Target: a bacterial VOC domain-containing protein

Target sequence: MNLGYVIIYVADVPETLSFYEKAFGIKQRFLHESNQYAEMETGQTALAFANENFVTFAQQLRRNRTTEQSPGVEIAFVADDVEKAFNHAISAGATEVLKPTQKPWGQIVSYVRDLNGFLVEICSAIEV

Starting binder sequence: SMSVEELREILESLQRSVEEAKRKGDPSAAQRLQIAAEGALQRLQEAIEEEEGGGDEDEEEEQ

Predicted starting complex, target first:
């Protein structure tokens, strides 16, 4: 069994896609012509956005909103320069959660919320 | 809100993409797109029911 894909359900797919390109530098793979589904270019495991109202189990989903607590899930992007990437994300409209902080094992970590209030980590690679 | 016509077009577009993914031998993509297509179908059915129900209200506004 392999991790096939991750889907984040959102209110506006094209807007979310544009935000991730601008704030985190992740390129789109495609935006479906319906505007209700998109994938980011994240390698073998796709990061996808889908319209939160276009699933049969929509009533079971808590909506991602900036006025609500983030869900107990995060996405982590690895960056060469965490401080620069974090500051860029903030300037693009992400909300600060934790400024870049070096951990005892040497990794630099930081946290923001995306335009929908979803938790995103920007961190350095773990040195081996 | 989307109209019945807009929802029908979205559903048809998603269904075409599901079939294309199947023809290209990409069942994972077909499954992801099928989830959205089933959601669009449900939204279309709800919109059709609203139009049928909404039509009856005009006859009761005389009072």
């Amino acid at each position: 069994m392999n991790l096939g894909y991750v889907i984040i359900y959102v209110a506006d797919v094209p807007e979310t896609l544009s935000f991730y390109e601008k704030a985190f530098g992740i390129k789109q793979r495609f935006l479906h012509e319906s505007n209700q589904y998109a994938e980011m270019e994240t390698g073998q495991t796709a990061l996808a956005f889908a319209n939160e109202n276009f699933v049969t189990f929509a009533q079971q989903l808590r909506r991602n909103r900036t006025t609500e607590q983030s869900p107990g899930v995060e996405i982590a992007f690895v960056a060469d320069d965490v401080e620069k990437a974090f500051n860029h994300a903030i300037s693009a409209g992400a909300t600060e959660v934790l400024k870049p902080t070096q951990k005892p094992w040497g990794q630099i970590v930081s946290y923001v919320r995306d335009l929908n209030g979803f938790l995103v980590e920007i961190c350095s690679a773990i040195e081996v | 809100s989307m109209s019945v016509e807009e929802l029908r077009e979205i559903l048809e577009s998603l269904q075409r993409s599901v079939e294309e993914a199947k023809r290209k031998g990409d069942p994972s993509a077909a499954q992801r797109l099928q989830i959205a297509a089933e959601g669009a179908l449900q939204r279309l059915q709800e919109a059709i029911e609203e139009e049928e129900g909404g039509g009856d209200e005009d006859e009761e506004e005389e009072q």

Nothing here comes from an assay: all structures and all effects on binding are computed predictions.

## Arg43Lys

Problem: Should I prioritize Arg43Lys, in the binder's second helix, when choosing which binders to make?

Solution: No particular reason; predicted binding is about the same. The edit keeps the positive charge, and the model cannot place either version on the target with confidence. The starting design remains the baseline.

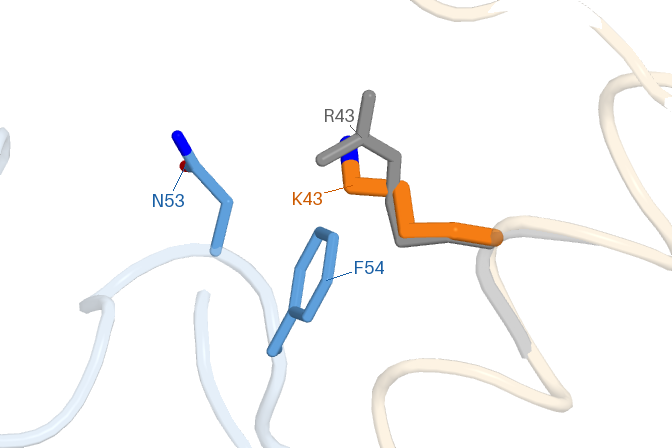
Arg43Lys with target Asn53 and Phe54; close-ups show the old side chain in gray, the new one in orange and target residues in blue. Each close-up shows one of several predicted models, with close polar atoms joined by dashes; the description keeps to bonds found in a majority of the models.

## Ile10Ala + Ser17Lys

Problem: Would Ile10Ala + Ser17Lys, both in the first helix, hurt the binder's grip?

Solution: Yes, it is predicted to weaken binding. One edit removes hydrophobic bulk and the other adds a long, charged side chain. Without a reliable pose, contacts cannot explain the decline, and both edits are dropped.

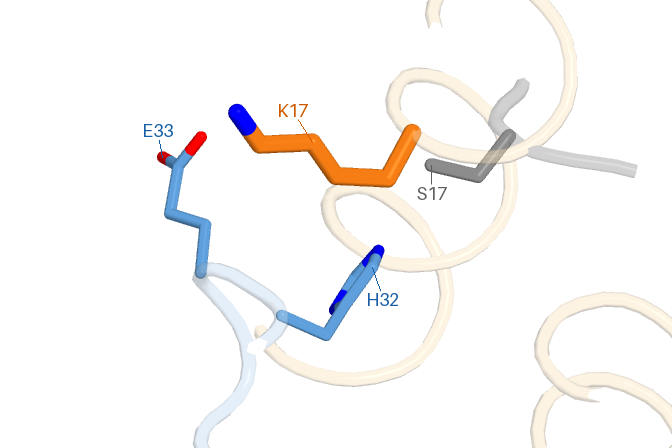
Ser17Lys with target His32 and Glu33.

## Leu33Arg

Problem: Suppose Leu33Arg were present in the second helix. Would this become a poorer binder?

Solution: Yes, a poorer one by prediction, so Leu33 stays. Neither version docks convincingly, though the result suggests that a charge is less welcome here than a hydrophobic side chain.

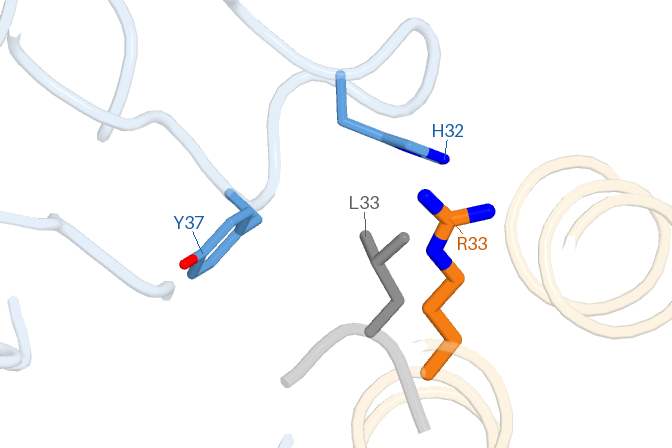
Leu33Arg with target His32 and Tyr37.

## Ile35Tyr + Arg43Ile

Problem: Does binding get worse or better with Ile35Tyr + Arg43Ile in the second helix?

Solution: Worse, the model predicts. The variant gains an aromatic ring and loses a positive charge, but its placement remains uncertain and neither edit can be singled out. The baseline stands.

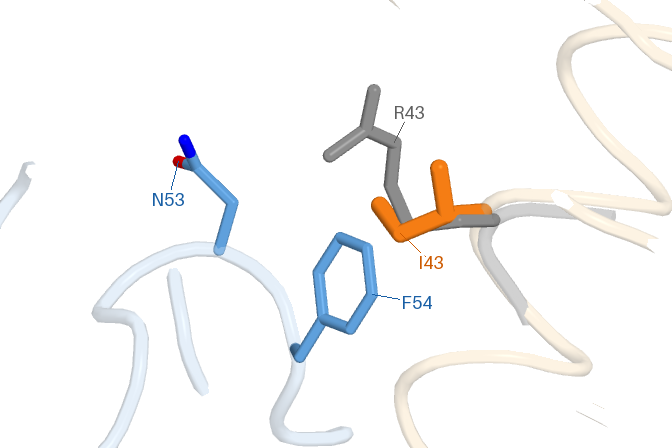
Arg43Ile with target Asn53 and Phe54.

## Leu14Arg

Problem: Rank Leu14Arg, in the first helix, against the baseline: which binds more strongly?

Solution: The baseline is expected to bind more strongly and is kept. Arginine may be a poor substitute for leucine's nonpolar surface, but there are no dependable contacts to confirm this.

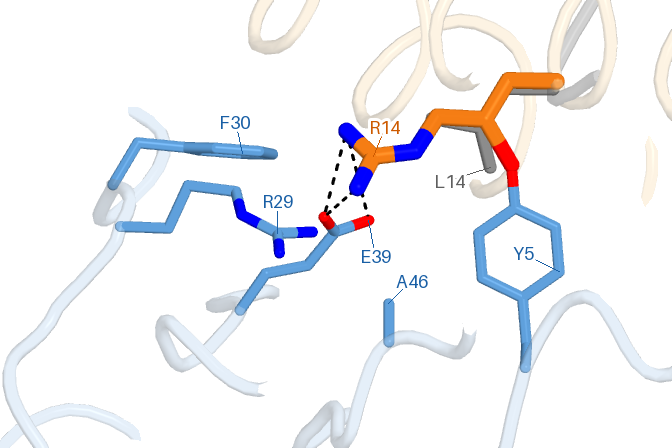
Leu14Arg, with the old binder laid onto the new pose, and target Tyr5, Arg29, Phe30, Glu39 and Ala46.

## Ala29Leu

Problem: Should I prioritize Ala29Leu, early in the second helix?

Solution: Yes; predicted binding rises. The previously unplaced binder now takes a defined position, with Leu29 resting against target Phe30. Leucine reaches farther than alanine and probably supplies a hydrophobic anchor on that ring. This variant becomes the baseline.

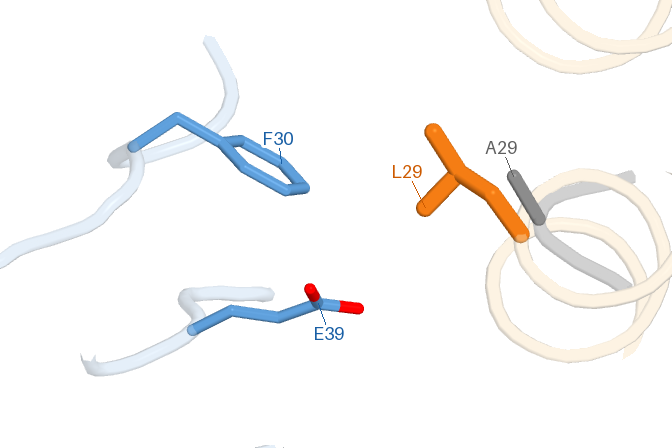
Ala29Leu with target Phe30 and Glu39.

## Leu14Phe + Glu57Asp

Problem: Would Leu14Phe + Glu57Asp, in the first helix and the tail, hurt the binder's grip?

Solution: No, predicted binding holds steady. Leu14 lies against target His32 and Ser34, and phenylalanine extends this to Gln36 and Tyr37. Binder Ser17, however, loses its packing with target His32, which may cancel the gain. Neither acid at position 57 contacts the target consistently. The baseline is unchanged.

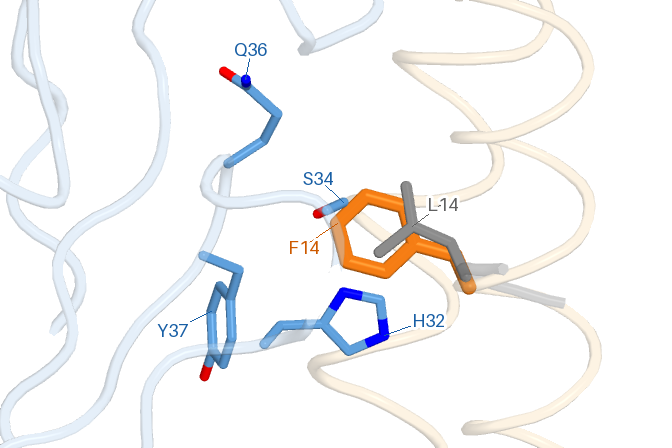
Leu14Phe with target His32, Ser34, Gln36 and Tyr37.

## Ile10Tyr + Ala36Ile

Problem: Suppose Ile10Tyr + Ala36Ile were present, one in each helix. Would this become a poorer binder?

Solution: Yes, a much poorer one by prediction. In the baseline, Ile10 packs against target Phe54 and Ala36 grazes the same ring. With both enlarged, the binder loses its defined pose. Crowding around that ring is plausible, though either edit could be responsible. Both are discarded.

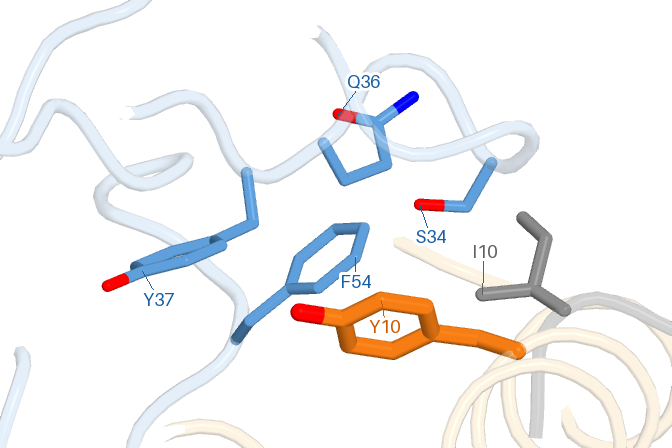
Ile10Tyr with target Ser34, Gln36, Tyr37 and Phe54.

## Leu14Phe

Problem: Can you tell me whether binding gets worse or better with Leu14Phe alone?

Solution: Most likely neither, according to the model. The ring again adds target Gln36 and Tyr37 to leucine's partners. Meanwhile, binder Ser13 loses its hydrogen bond to target Glu33, and binder Ser17 its packing against target His32. The extra bulk seems to trade some contacts for others, so Leu14 stays.

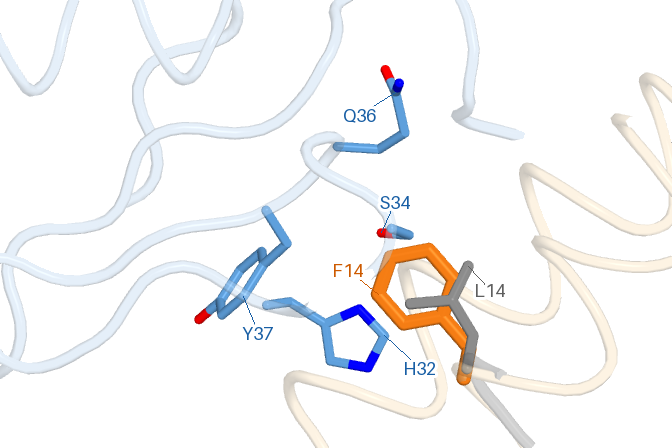
Leu14Phe with target His32, Ser34, Gln36 and Tyr37.

## Gln31His + Leu33Phe

Problem: Rank Gln31His + Leu33Phe, both in the second helix, against the baseline: which binds more strongly?

Solution: The variant appears stronger in the prediction. Gln31 only brushes target Tyr5, whereas His31 hydrogen-bonds to it. Leu33 meets target Tyr37, whereas Phe33 also reaches Phe30 and His32, and a flat ring plausibly suits that aromatic cluster. The credit cannot be divided, and the pair enters the baseline together.

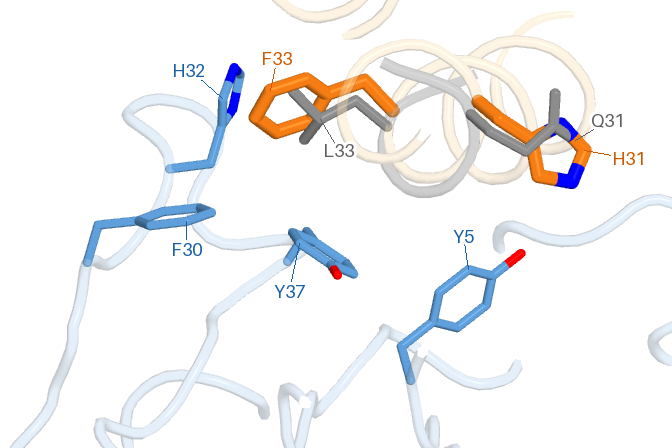
Gln31His + Leu33Phe with target Tyr5, Phe30, His32 and Tyr37.

## Ser13His

Problem: Should I prioritize Ser13His in the first helix?

Solution: No; predicted binding falls, and the edit is set aside. Histidine keeps serine's hydrogen bond and packing with target Glu33, but binder Ile10 loses contact with target Ser34. The larger side chain may nudge the helix away from this target loop.

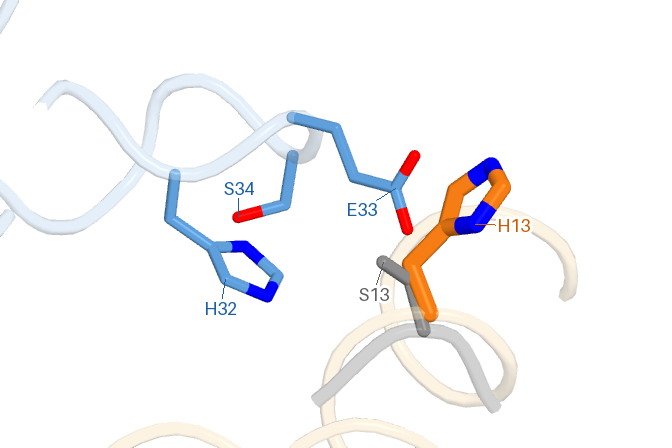
Ser13His with target His32, Glu33 and Ser34.

## Ser28Ala

Problem: Would Ser28Ala, near the start of the second helix, hurt the binder's grip?

Solution: Yes, it is predicted to weaken binding greatly. Ser28 makes only glancing contact with target Tyr5, and alanine has no lasting contact at all. So small a difference does not explain the loss; the hydroxyl might instead steady the beginning of the helix. Ser28 is retained.

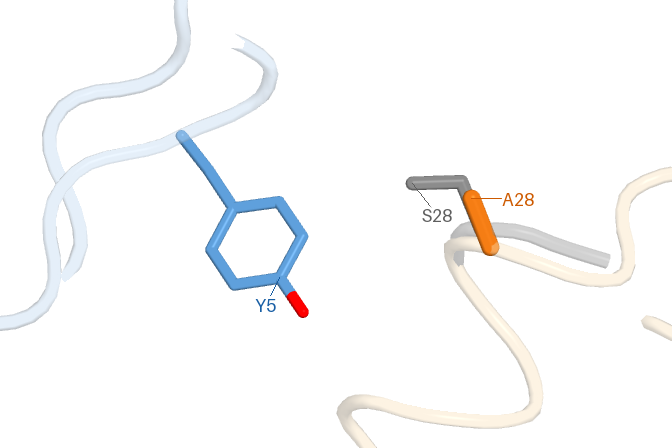
Ser28Ala with target Tyr5.

## His31Met + Gln42Phe

Problem: Suppose His31Met + Gln42Phe were present in the second helix. Would this become a poorer binder?

Solution: Yes, the model expects a poorer one. Phe42 packs against target Thr56, which glutamine only skims, and binder Arg43 gains contact with target Asn53. But Met31 replaces the hydrogen bond to target Tyr5 with a faint touch. That loss may outweigh the added packing, although the edits are not tested separately. Neither is kept.

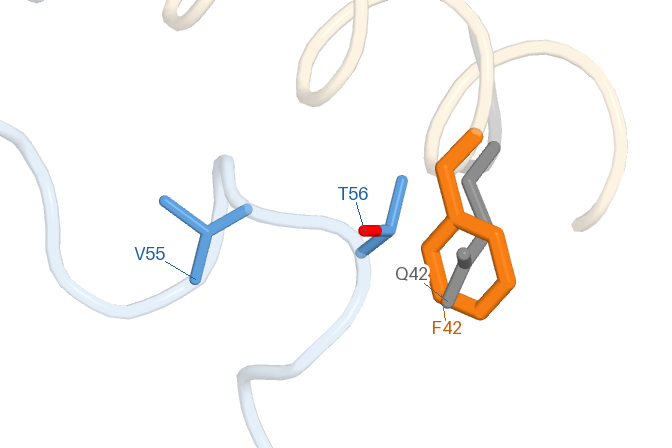
Gln42Phe with target Val55 and Thr56.

## Arg32Met

Problem: Does binding get worse or better with Arg32Met in the second helix?

Solution: Worse, by prediction. Arg32 lies against target Tyr5 and Tyr37, hydrogen-bonds to Tyr37 and forms a salt bridge with Glu39. Methionine keeps the packing and adds target Ile7, while binder Leu14 and Ser28 gain packing on target Ser34 and Tyr5, respectively. These gains apparently cannot replace the charged group's polar bonds, so Arg32 stays.

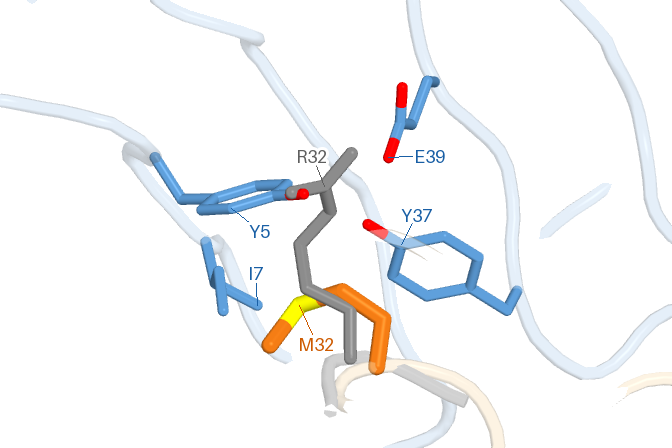
Arg32Met with target Tyr5, Ile7, Tyr37 and Glu39.

## Met2Gln + Leu14Asn

Problem: Rank Met2Gln + Leu14Asn, in the opening loop and first helix, against the baseline: which binds more strongly?

Solution: The baseline, by a wide predicted margin, so it stands. Gln2 rests on target Phe54 as methionine does, but Asn14 only grazes target His32 and Ser34, whereas leucine packs against His32. Binder Arg32 gains target Ile7 but loses its salt bridge to Glu39, and binder Phe33 parts from target Tyr37. Making these two positions polar may unsettle the wider interface, with each edit's share unknown.

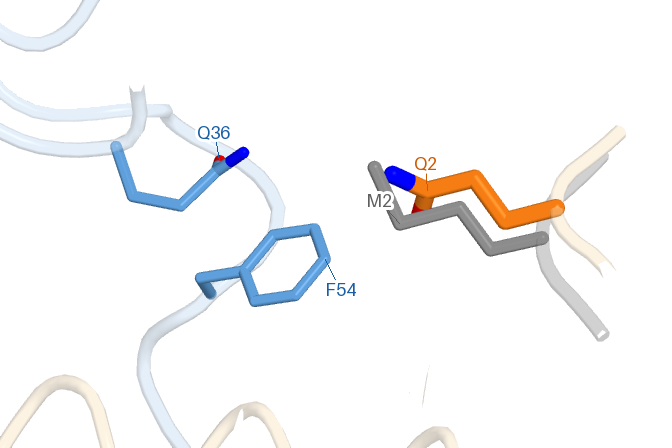
Met2Gln with target Gln36 and Phe54.

## Ala36Val

Problem: Should I prioritize Ala36Val in the second helix?

Solution: Yes; predicted binding rises. Alanine scarcely reaches target Phe54, while valine packs against both Phe54 and Tyr37, probably filling spare room beside the rings. The gain comes even though binder Ser13 loses its hydrogen bond to target Glu33. The earlier setback with Ile36 could therefore reflect its greater size or the accompanying Ile10Tyr. Val36 joins the baseline.

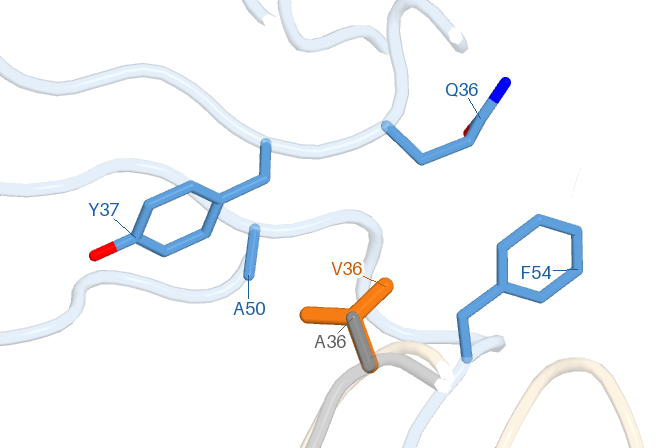
Ala36Val with target Gln36, Tyr37, Ala50 and Phe54.

## Met2Trp

Problem: Would Met2Trp, in the opening loop, hurt the binder's grip?

Solution: No, binding is expected to hold steady. Tryptophan keeps methionine's contact with target Phe54 and adds Asn51 and Asn53. Extra contact from a probably mobile chain end may count for little, and Met2 stays.

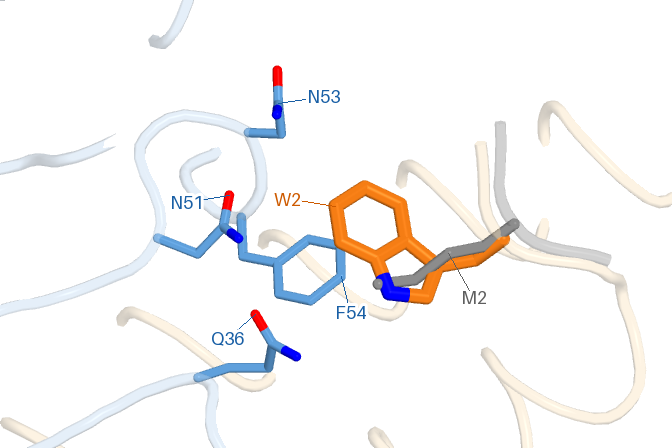
Met2Trp with target Gln36, Asn51, Asn53 and Phe54.

## What the target wants

The best design carries Ala29Leu + Gln31His + Leu33Phe + Ala36Val. Its predicted binding is far better than the starting design's, and its interface is modelled with confidence.

Final binder sequence: SMSVEELREILESLQRSVEEAKRKGDPSLAHRFQIVAEGALQRLQEAIEEEEGGGDEDEEEEQ

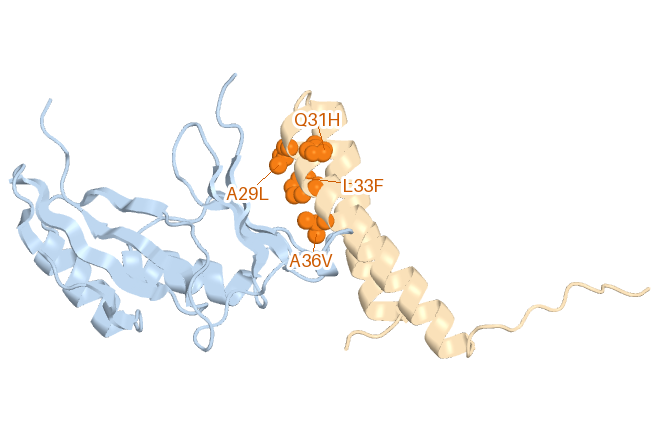
The final complex, with the target in pale blue, the binder in pale orange and side chains that differ from the start as orange spheres.

The predictions favor a second helix that covers the target's aromatic residues with well-fitted hydrophobic side chains: Leu29 on target Phe30, Phe33 against target Phe30, His32 and Tyr37, and Val36 against target Tyr37 and Phe54. Binder Met2, Leu7 and Ile10 also gather around target Phe54, and binder Leu14 covers target His32.

They also favor specific polar partners. Binder Arg32 pairs with target Glu39 and Tyr37, and binder His31 hydrogen-bonds to target Tyr5. The final model adds a salt bridge from binder Arg16 to target Glu33, and hydrogen bonds from binder Ser17 to target His32 and from binder Arg43 to the backbone of target Asn53, though their individual worth is not established.

On these predictions, avoid arginine at binder positions 14 and 33, histidine in place of the small Ser13, and removal of Ser28's hydroxyl or Arg32's charge. Enlarging positions 10 and 36 together, or making 2 and 14 polar together, is strongly disfavored. Larger rings at 2 or 14 add contacts but bring no predicted benefit.